Mutating a minibinder against a Poribacteria LOG family protein

The target was a LOG family protein from Poribacteria bacterium.

Target sequence: MRVVTVFGSSSVREGTPEWMEAYELGKEIAKAGLVLCNGGFGGTMEAACRGAKEMGGKTIGIITSFVDADKPNPYLDEVIYVPTYLERIERLIERGDAYVVLKGSVGTFSEFFLLWCLIYIGRVERKPVVLMGRGWRRVIGVIREEMLVTDTQFDLLSFAETPKEAVRLILSRL

Starting binder: SSSGLLSKEEMQKALMSTIQQLISIFKKALKKMKKEFEEGEGDEDEIKDLEKLIKNFKKEYKLVKEGDEKGLFKHLMSV

In silico complex, binder last:
């Protein structure tokens, strides 16, 4: 089965638009017969895992082993422990056949930009990367204006406004 | 595997470089927003939000450089 890795914020509260978007994305991934992979903790990670489980989907969390005091969310079928944050990012990238990037903060930006760079320089195989929401369109717009990034690098990215659109884009390119 | 994996040192370097680029991008955006605000346009709260974001990236950079895994995780999970 193909795996979709989802990046998003751990600090988003249940019931917010961001939480609901992650939850619906998890449902759409599972309904498409895809496996959900993420960082396995709270916020959008938990929301997406819950949505996937409610649709009978499989969920994988990649978690650093030094955080035994912080519990993985209760919606994970498989937990993979790694020793460092850097290895966690590496494994999240490796496990994905496609990627969805939700609205997030510092960690989400770092994960996305690292993924984008690694695909561009050929260290990671080219795979679908979908950025969710108008916020990401605006961020990428600023980068296009302020940085010397090529059209080829921008062509690696797709944008979706809804979870259904994101999954449709992924399925068309898998 | 050779198909995209980096050594631990290469991953650390790549992540630090990524964070520095993000700081640079957002500092340029901040400068532009501050100029617009001085000219009577824009939103002071957006400036404050961007200043906070840049501060959080700088902290992430330091934690990655120091190899402080617990501090880095705590920082990233709180923001």
């Amino acid at each position: 089965m193909r795996v979709v890795t989802v990046f998003g914020s751990s600090s988003v509260r249940e019931g917010t638009p961001e939480w609901m978007e992650a939850y619906e994305l998890g449902k759409e991934i599972a309904k498409a017969g895809l496996v959900l992979c993420n960082g396995g903790f709270g916020g959008t990670m938990e929301a997406a895992c819950r949505g996937a489980k409610e649709m009978g989907g499989k969920t994988i969390g990649i978690i650093t082993s030094f955080v035994d005091a912080d519990k993985p969310n209760p919606y994970l079928d498989e937990v993979i422990y790694v020793p460092t944050y850097l290895e966690r990012i590496e494994r999240l990238i490796e496990r994905g056949d496609a990627y969805v990037v939700l609205k997030g903060s510092v960690g989400t930006f770092s994960e996305f930009f690292l993924l984008w760079c690694l695909i561009y320089i050929g260290r990671v195989e080219r795979k679908p990367v979908v950025l969710m929401g108008r916020g990401w369109r605006r961020v990428i717009g600023v980068i296009r204006e302020e940085m010397l990034v090529t059209d080829t690098q921008f062509d690696l990215l797709s944008f979706a406004e809804t979870p259904k659109e994101a999954v449709r884009l992924i399925l068309s390119r898998l | 595997s050779s198909s995209g994996l980096l050594s631990k040192e290469e991953m650390q370097k790549a992540l630090m470089s990524t964070i520095q680029q993000l700081i640079s991008i957002f500092k340029k955006a901040l400068k532009k927003m501050k100029k617009e605000f001085e000219e009577g346009e824009g939103d002071e709260d957006e400036i404050k939000d961007l200043e906070k974001l840049i501060k959080n990236f700088k902290k992430e950079y330091k934690l990655v450089k120091e190899g402080d895994e617990k501090g880095l995780f705590k920082h990233l999970m709180s923001v």

All structures and binding outcomes here were computed, not measured.

The first mutant, L76I, left predicted binding about the same. In the binder's third helix, leucine had packed against target Y85 and V106, while isoleucine touched Y85 and G107. This looked like an even trade, and the starting binder remained the working design.

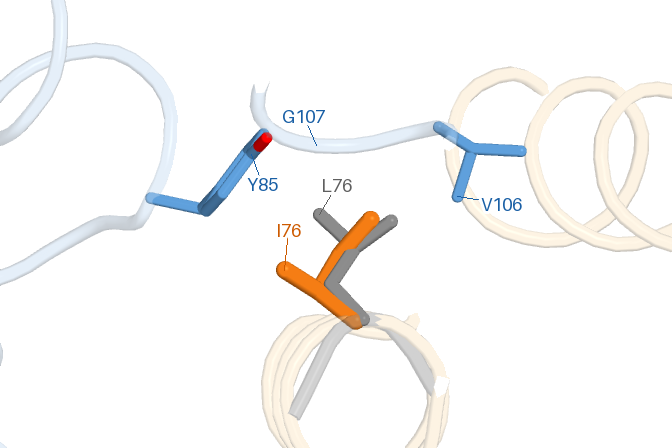
L76I near target Y85, V106 and G107, with the old side chain gray, the new one orange and target residues blue. Here and below, any dashes link polar atoms that lie close in one sampled model; the text counts only contacts that most of the models share.

E60L/E69D was predicted to impair binding and was dropped. In the second helix, leucine kept position 60 against target V106 but could not make glutamate's hydrogen bond to S110. The shorter D69 still bonded to the backbone of target Y85 but no longer packed against that residue. Either loss could have mattered.

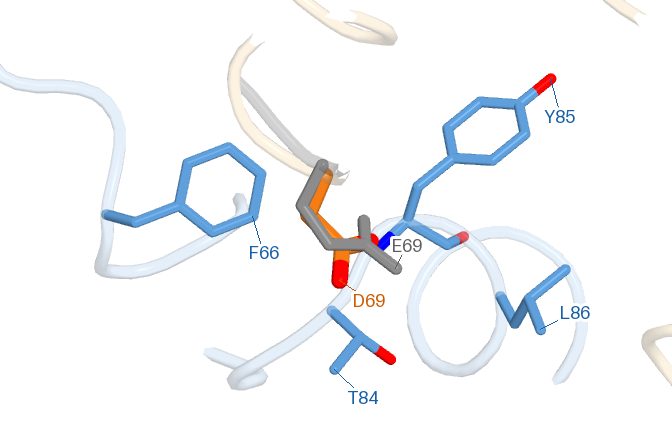
E69D beside target F66, T84, Y85 and L86.

With I25A/L76I, the modelled interaction got stronger, and this became the working design. Alanine in the first helix gave up target I143 but kept M147, while binder Q21 gained contact with M147 and binder F26 with V142. I76 touched target Y85, V106 and G107. Since L76I alone had been neutral, the smaller residue at 25 probably helped, perhaps by letting its neighbours settle closer.

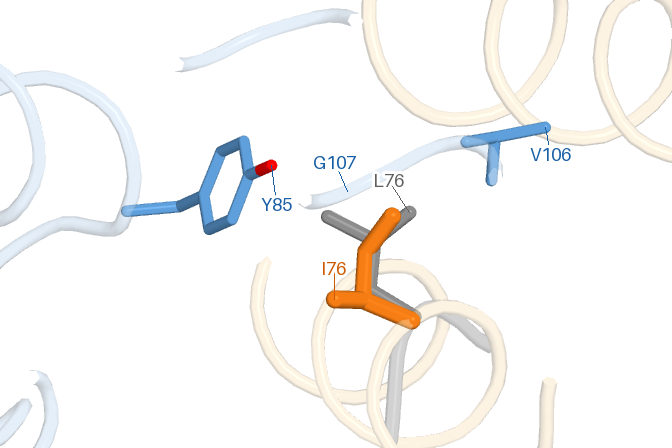
L76I with target Y85, V106 and G107.

L15A/E60D was expected to reduce affinity sharply and was discarded. Binder L15 had lain against target Y85, L86, S110 and L114, and E60 had hydrogen-bonded to S110. Shortening both plausibly undermined that shared patch, but no reliable bound structure emerged to show how.

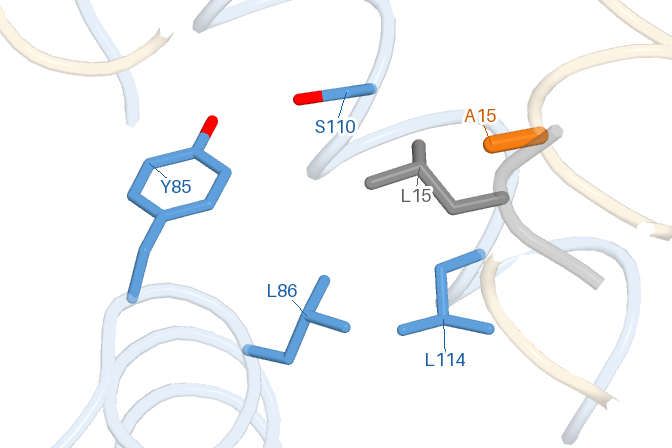
L15A and target Y85, L86, S110 and L114.

L72E made predicted binding far weaker and was also rejected. No dependable pose was found. The leucine had packed against target Y85, so a likely explanation is the cost of burying a charge in a hydrophobic contact.

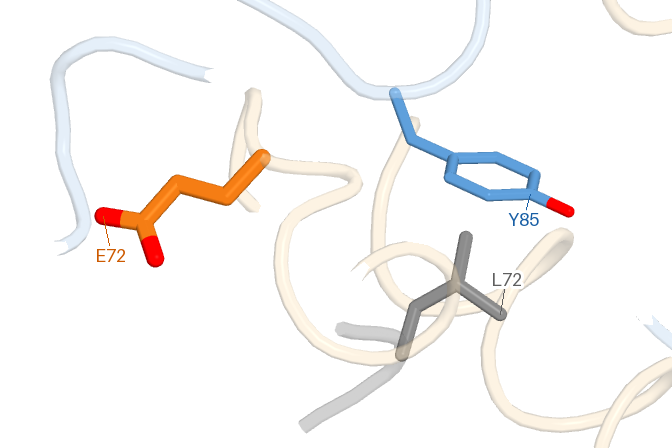
L72E laid onto the earlier design's pose, next to target Y85.

For L22I/I76M, the modelled interaction got weaker, so the working design stayed. Position 22 still touched target F113, but methionine at 76 lost G107, and binder L15 lost Y85 and S110. Both swaps were hydrophobic, which suggests that shape mattered at one or both sites.

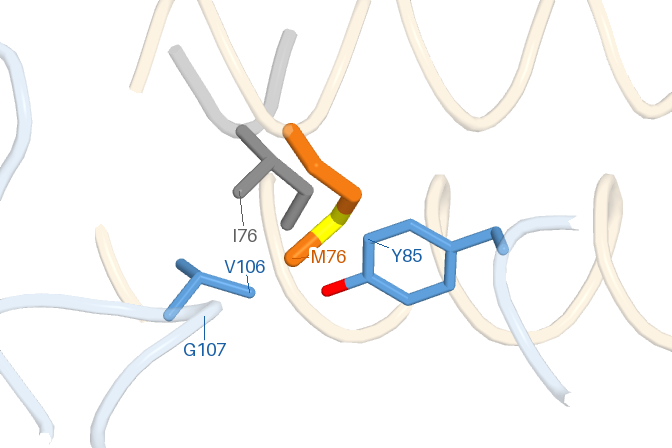
I76M among target Y85, V106 and G107.

K32R/L53N was predicted to impair binding and was not kept. Binder K32 had formed salt bridges with target E145 and E146, whereas arginine reached only E146. L53 had packed against target F109, but the polar asparagine merely grazed V106. Either change could explain the decline.

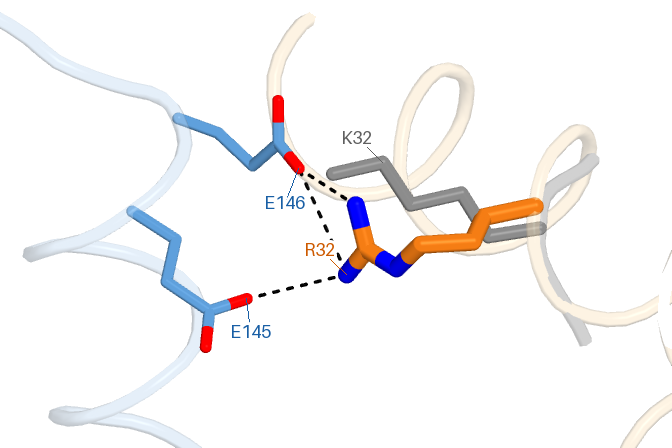
K32R facing target E145 and E146.

T18V/A25I made no clear difference to predicted binding, and the working design was unchanged. Valine touched target F113 as threonine had. Restoring I25 recovered target I143, but binder Q21 lost M147 and binder F26 lost V142, reversing their earlier gains.

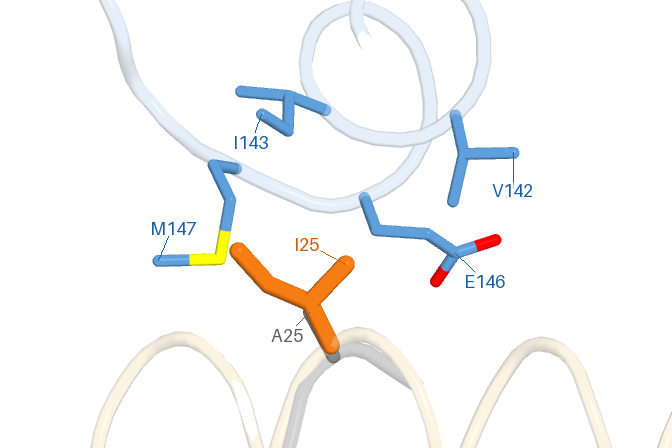
A25I near target V142, I143, E146 and M147.

After V79S, the modelled interaction was about as strong as before, and valine was retained. The binder's last residue hydrogen-bonded to target S11 through its backbone in both versions, which probably explains why the side chain mattered little.

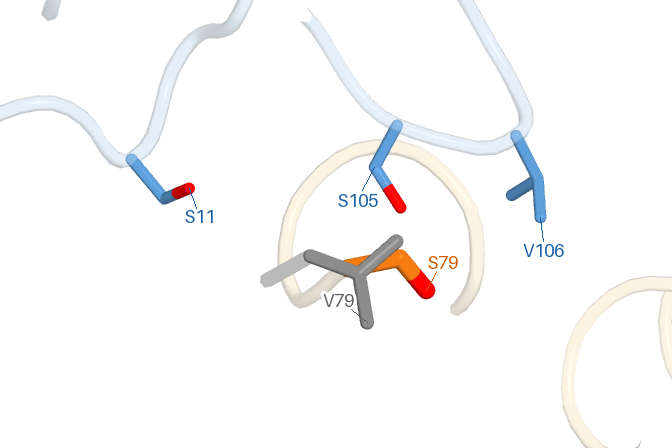
V79S with target S11, S105 and V106.

T18V on its own was expected to enhance affinity and joined the working design. Position 18 still packed against target F113, and no new contacts appeared. Replacing a hydroxyl with a methyl probably suited that aromatic surface. The result also suggested that A25I had cancelled the benefit in the earlier pair.

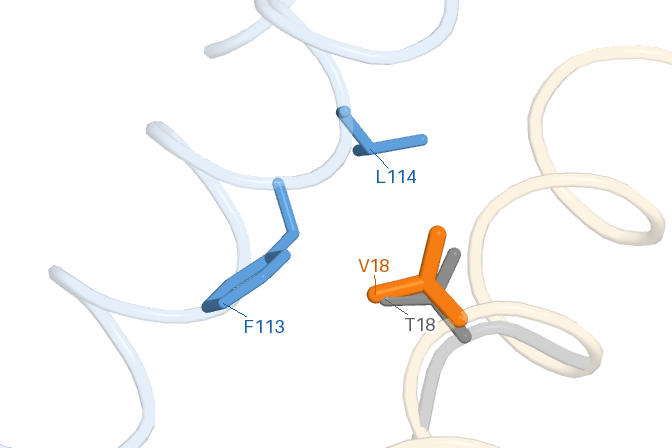
T18V beside target F113 and L114.

L5I/Q21M was predicted to improve binding, and both mutations were carried forward. In the binder's N-terminal loop, leucine had touched target E90 and V124. Isoleucine added I93, E94 and L118, plus a backbone hydrogen bond to R123. M21 kept target M147 and also reached F113, while binder L22 regained F109. Both sites seemed to gain hydrophobic packing, so neither could take sole credit.

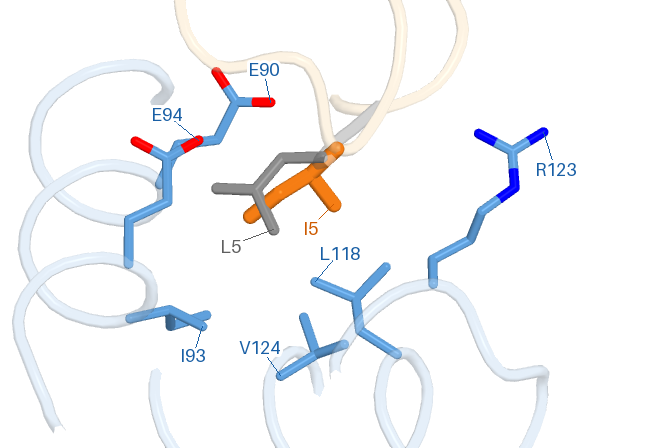
L5I among target E90, I93, E94, L118, R123 and V124.

With F26R/E60K, predicted binding was much weaker, and the mutant was set aside without a trustworthy pose. Binder F26 had packed against target F109 and V142, an unwelcoming site for a charge. Lysine reversed the charge of E60, which had hydrogen-bonded to target S110. Either could have been disruptive.

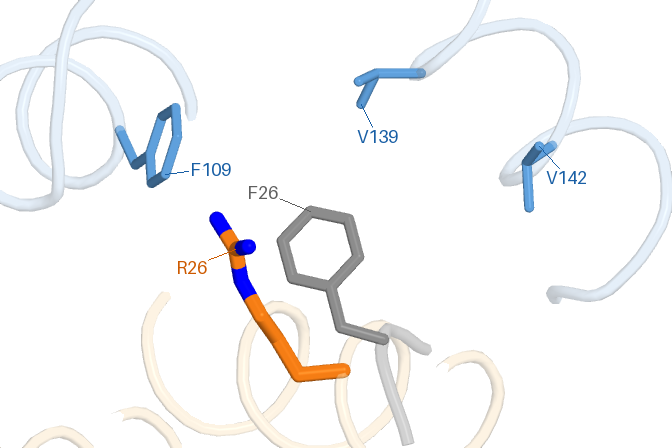
F26R and target F109, V139 and V142.

M11H/Q12L weakened the modelled interaction and was not adopted. The old residues had only brushed the target, whereas H11 packed against L86, E90 and L114, and L12 against L86. However, binder I5 lost its backbone bond to target R123, and binder L15 lost L114. The new contacts may have displaced more useful ones.

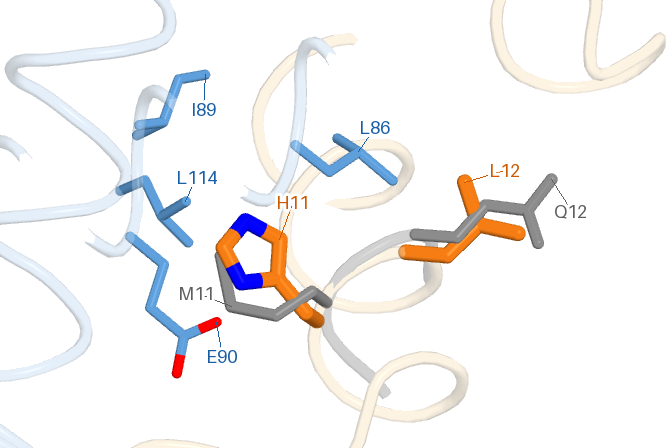
M11H/Q12L near target L86, I89, E90 and L114.

A29G/M77L was expected to reduce affinity, leaving the working design in place. Glycine lost alanine's contact with target V142 and may also have loosened the first helix. L77 kept the backbone bond to target S10 and the packing on F41, but traded packing on S10 for D70. Their separate effects were unresolved.

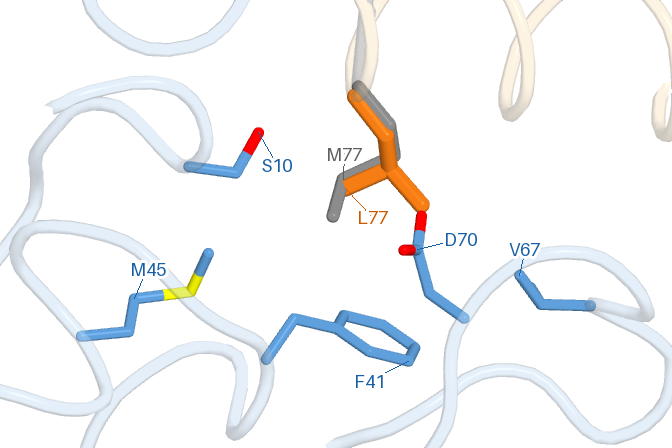
M77L with target S10, F41, M45, V67 and D70.

For L53P/L72F, predicted binding was far weaker, and neither mutation was kept. Position 53 touched the target only lightly before and after, and F72 still packed on target Y85. Yet binder L15 lost L114, and binder F26 and A29 both lost V142. Proline may have distorted the second helix and shifted the first, though the bulkier phenylalanine could also have contributed.

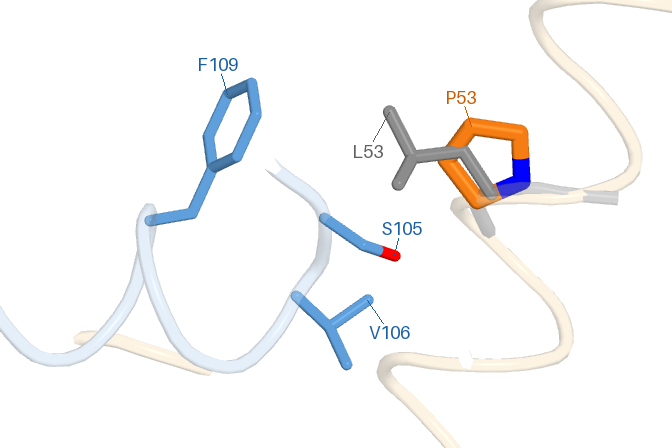
L53P near target S105, V106 and F109.

I5M/E60I was predicted to impair binding severely and was dropped. M5 kept the backbone bond to target R123 but lost I93, L118 and V124. I60 still touched target V106 but could not hydrogen-bond to S110, and binder I76 lost V106 and G107. Both mutated sites had given up interactions, so the cause could not be pinned on one.

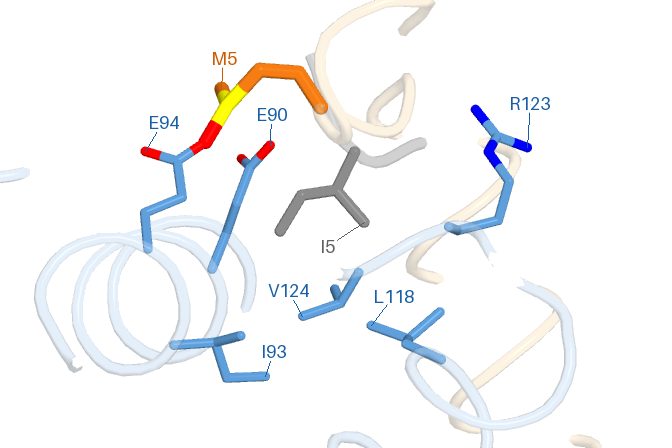
I5M among target E90, I93, E94, L118, R123 and V124.

The best design overall was L5I/T18V/Q21M/I25A/L76I, with much stronger predicted binding than the start and a confidently modelled interface.

Final binder: SSSGILSKEEMQKALMSVIQMLISAFKKALKKMKKEFEEGEGDEDEIKDLEKLIKNFKKEYKLVKEGDEKGLFKHIMSV

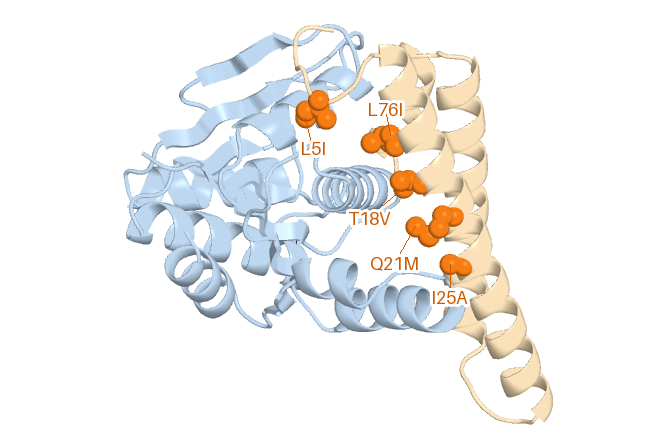
The final complex, with the target pale blue, the binder pale orange and side chains that differ from the start as orange spheres.

For this target, the predictions favored a well-fitted hydrophobic face on the binder's first helix: L15 against target L86 and L114, V18, M21 and L22 around F113, and F26 against F109 and V142. Alanine suited positions 25 and 29, near target M147 and V142. Elsewhere they favored binder I5 in the patch formed by target I93, L118 and V124, and L72 against Y85. Leucine and isoleucine served about equally at 76, and position 79 tolerated serine.

Among polar contacts, the predictions favored keeping binder E60 for target S110, K32 for E145 and E146, and E69 for the Y85 backbone. Every mutant that replaced E60 had weaker predicted binding, although each carried a second mutation. The changes to avoid were a charge at 72 and, on the less certain evidence of paired mutations, a charge at 26, a truncated side chain at 15, glycine or proline within the helices, and added packing at 11 and 12 that cost neighbouring contacts.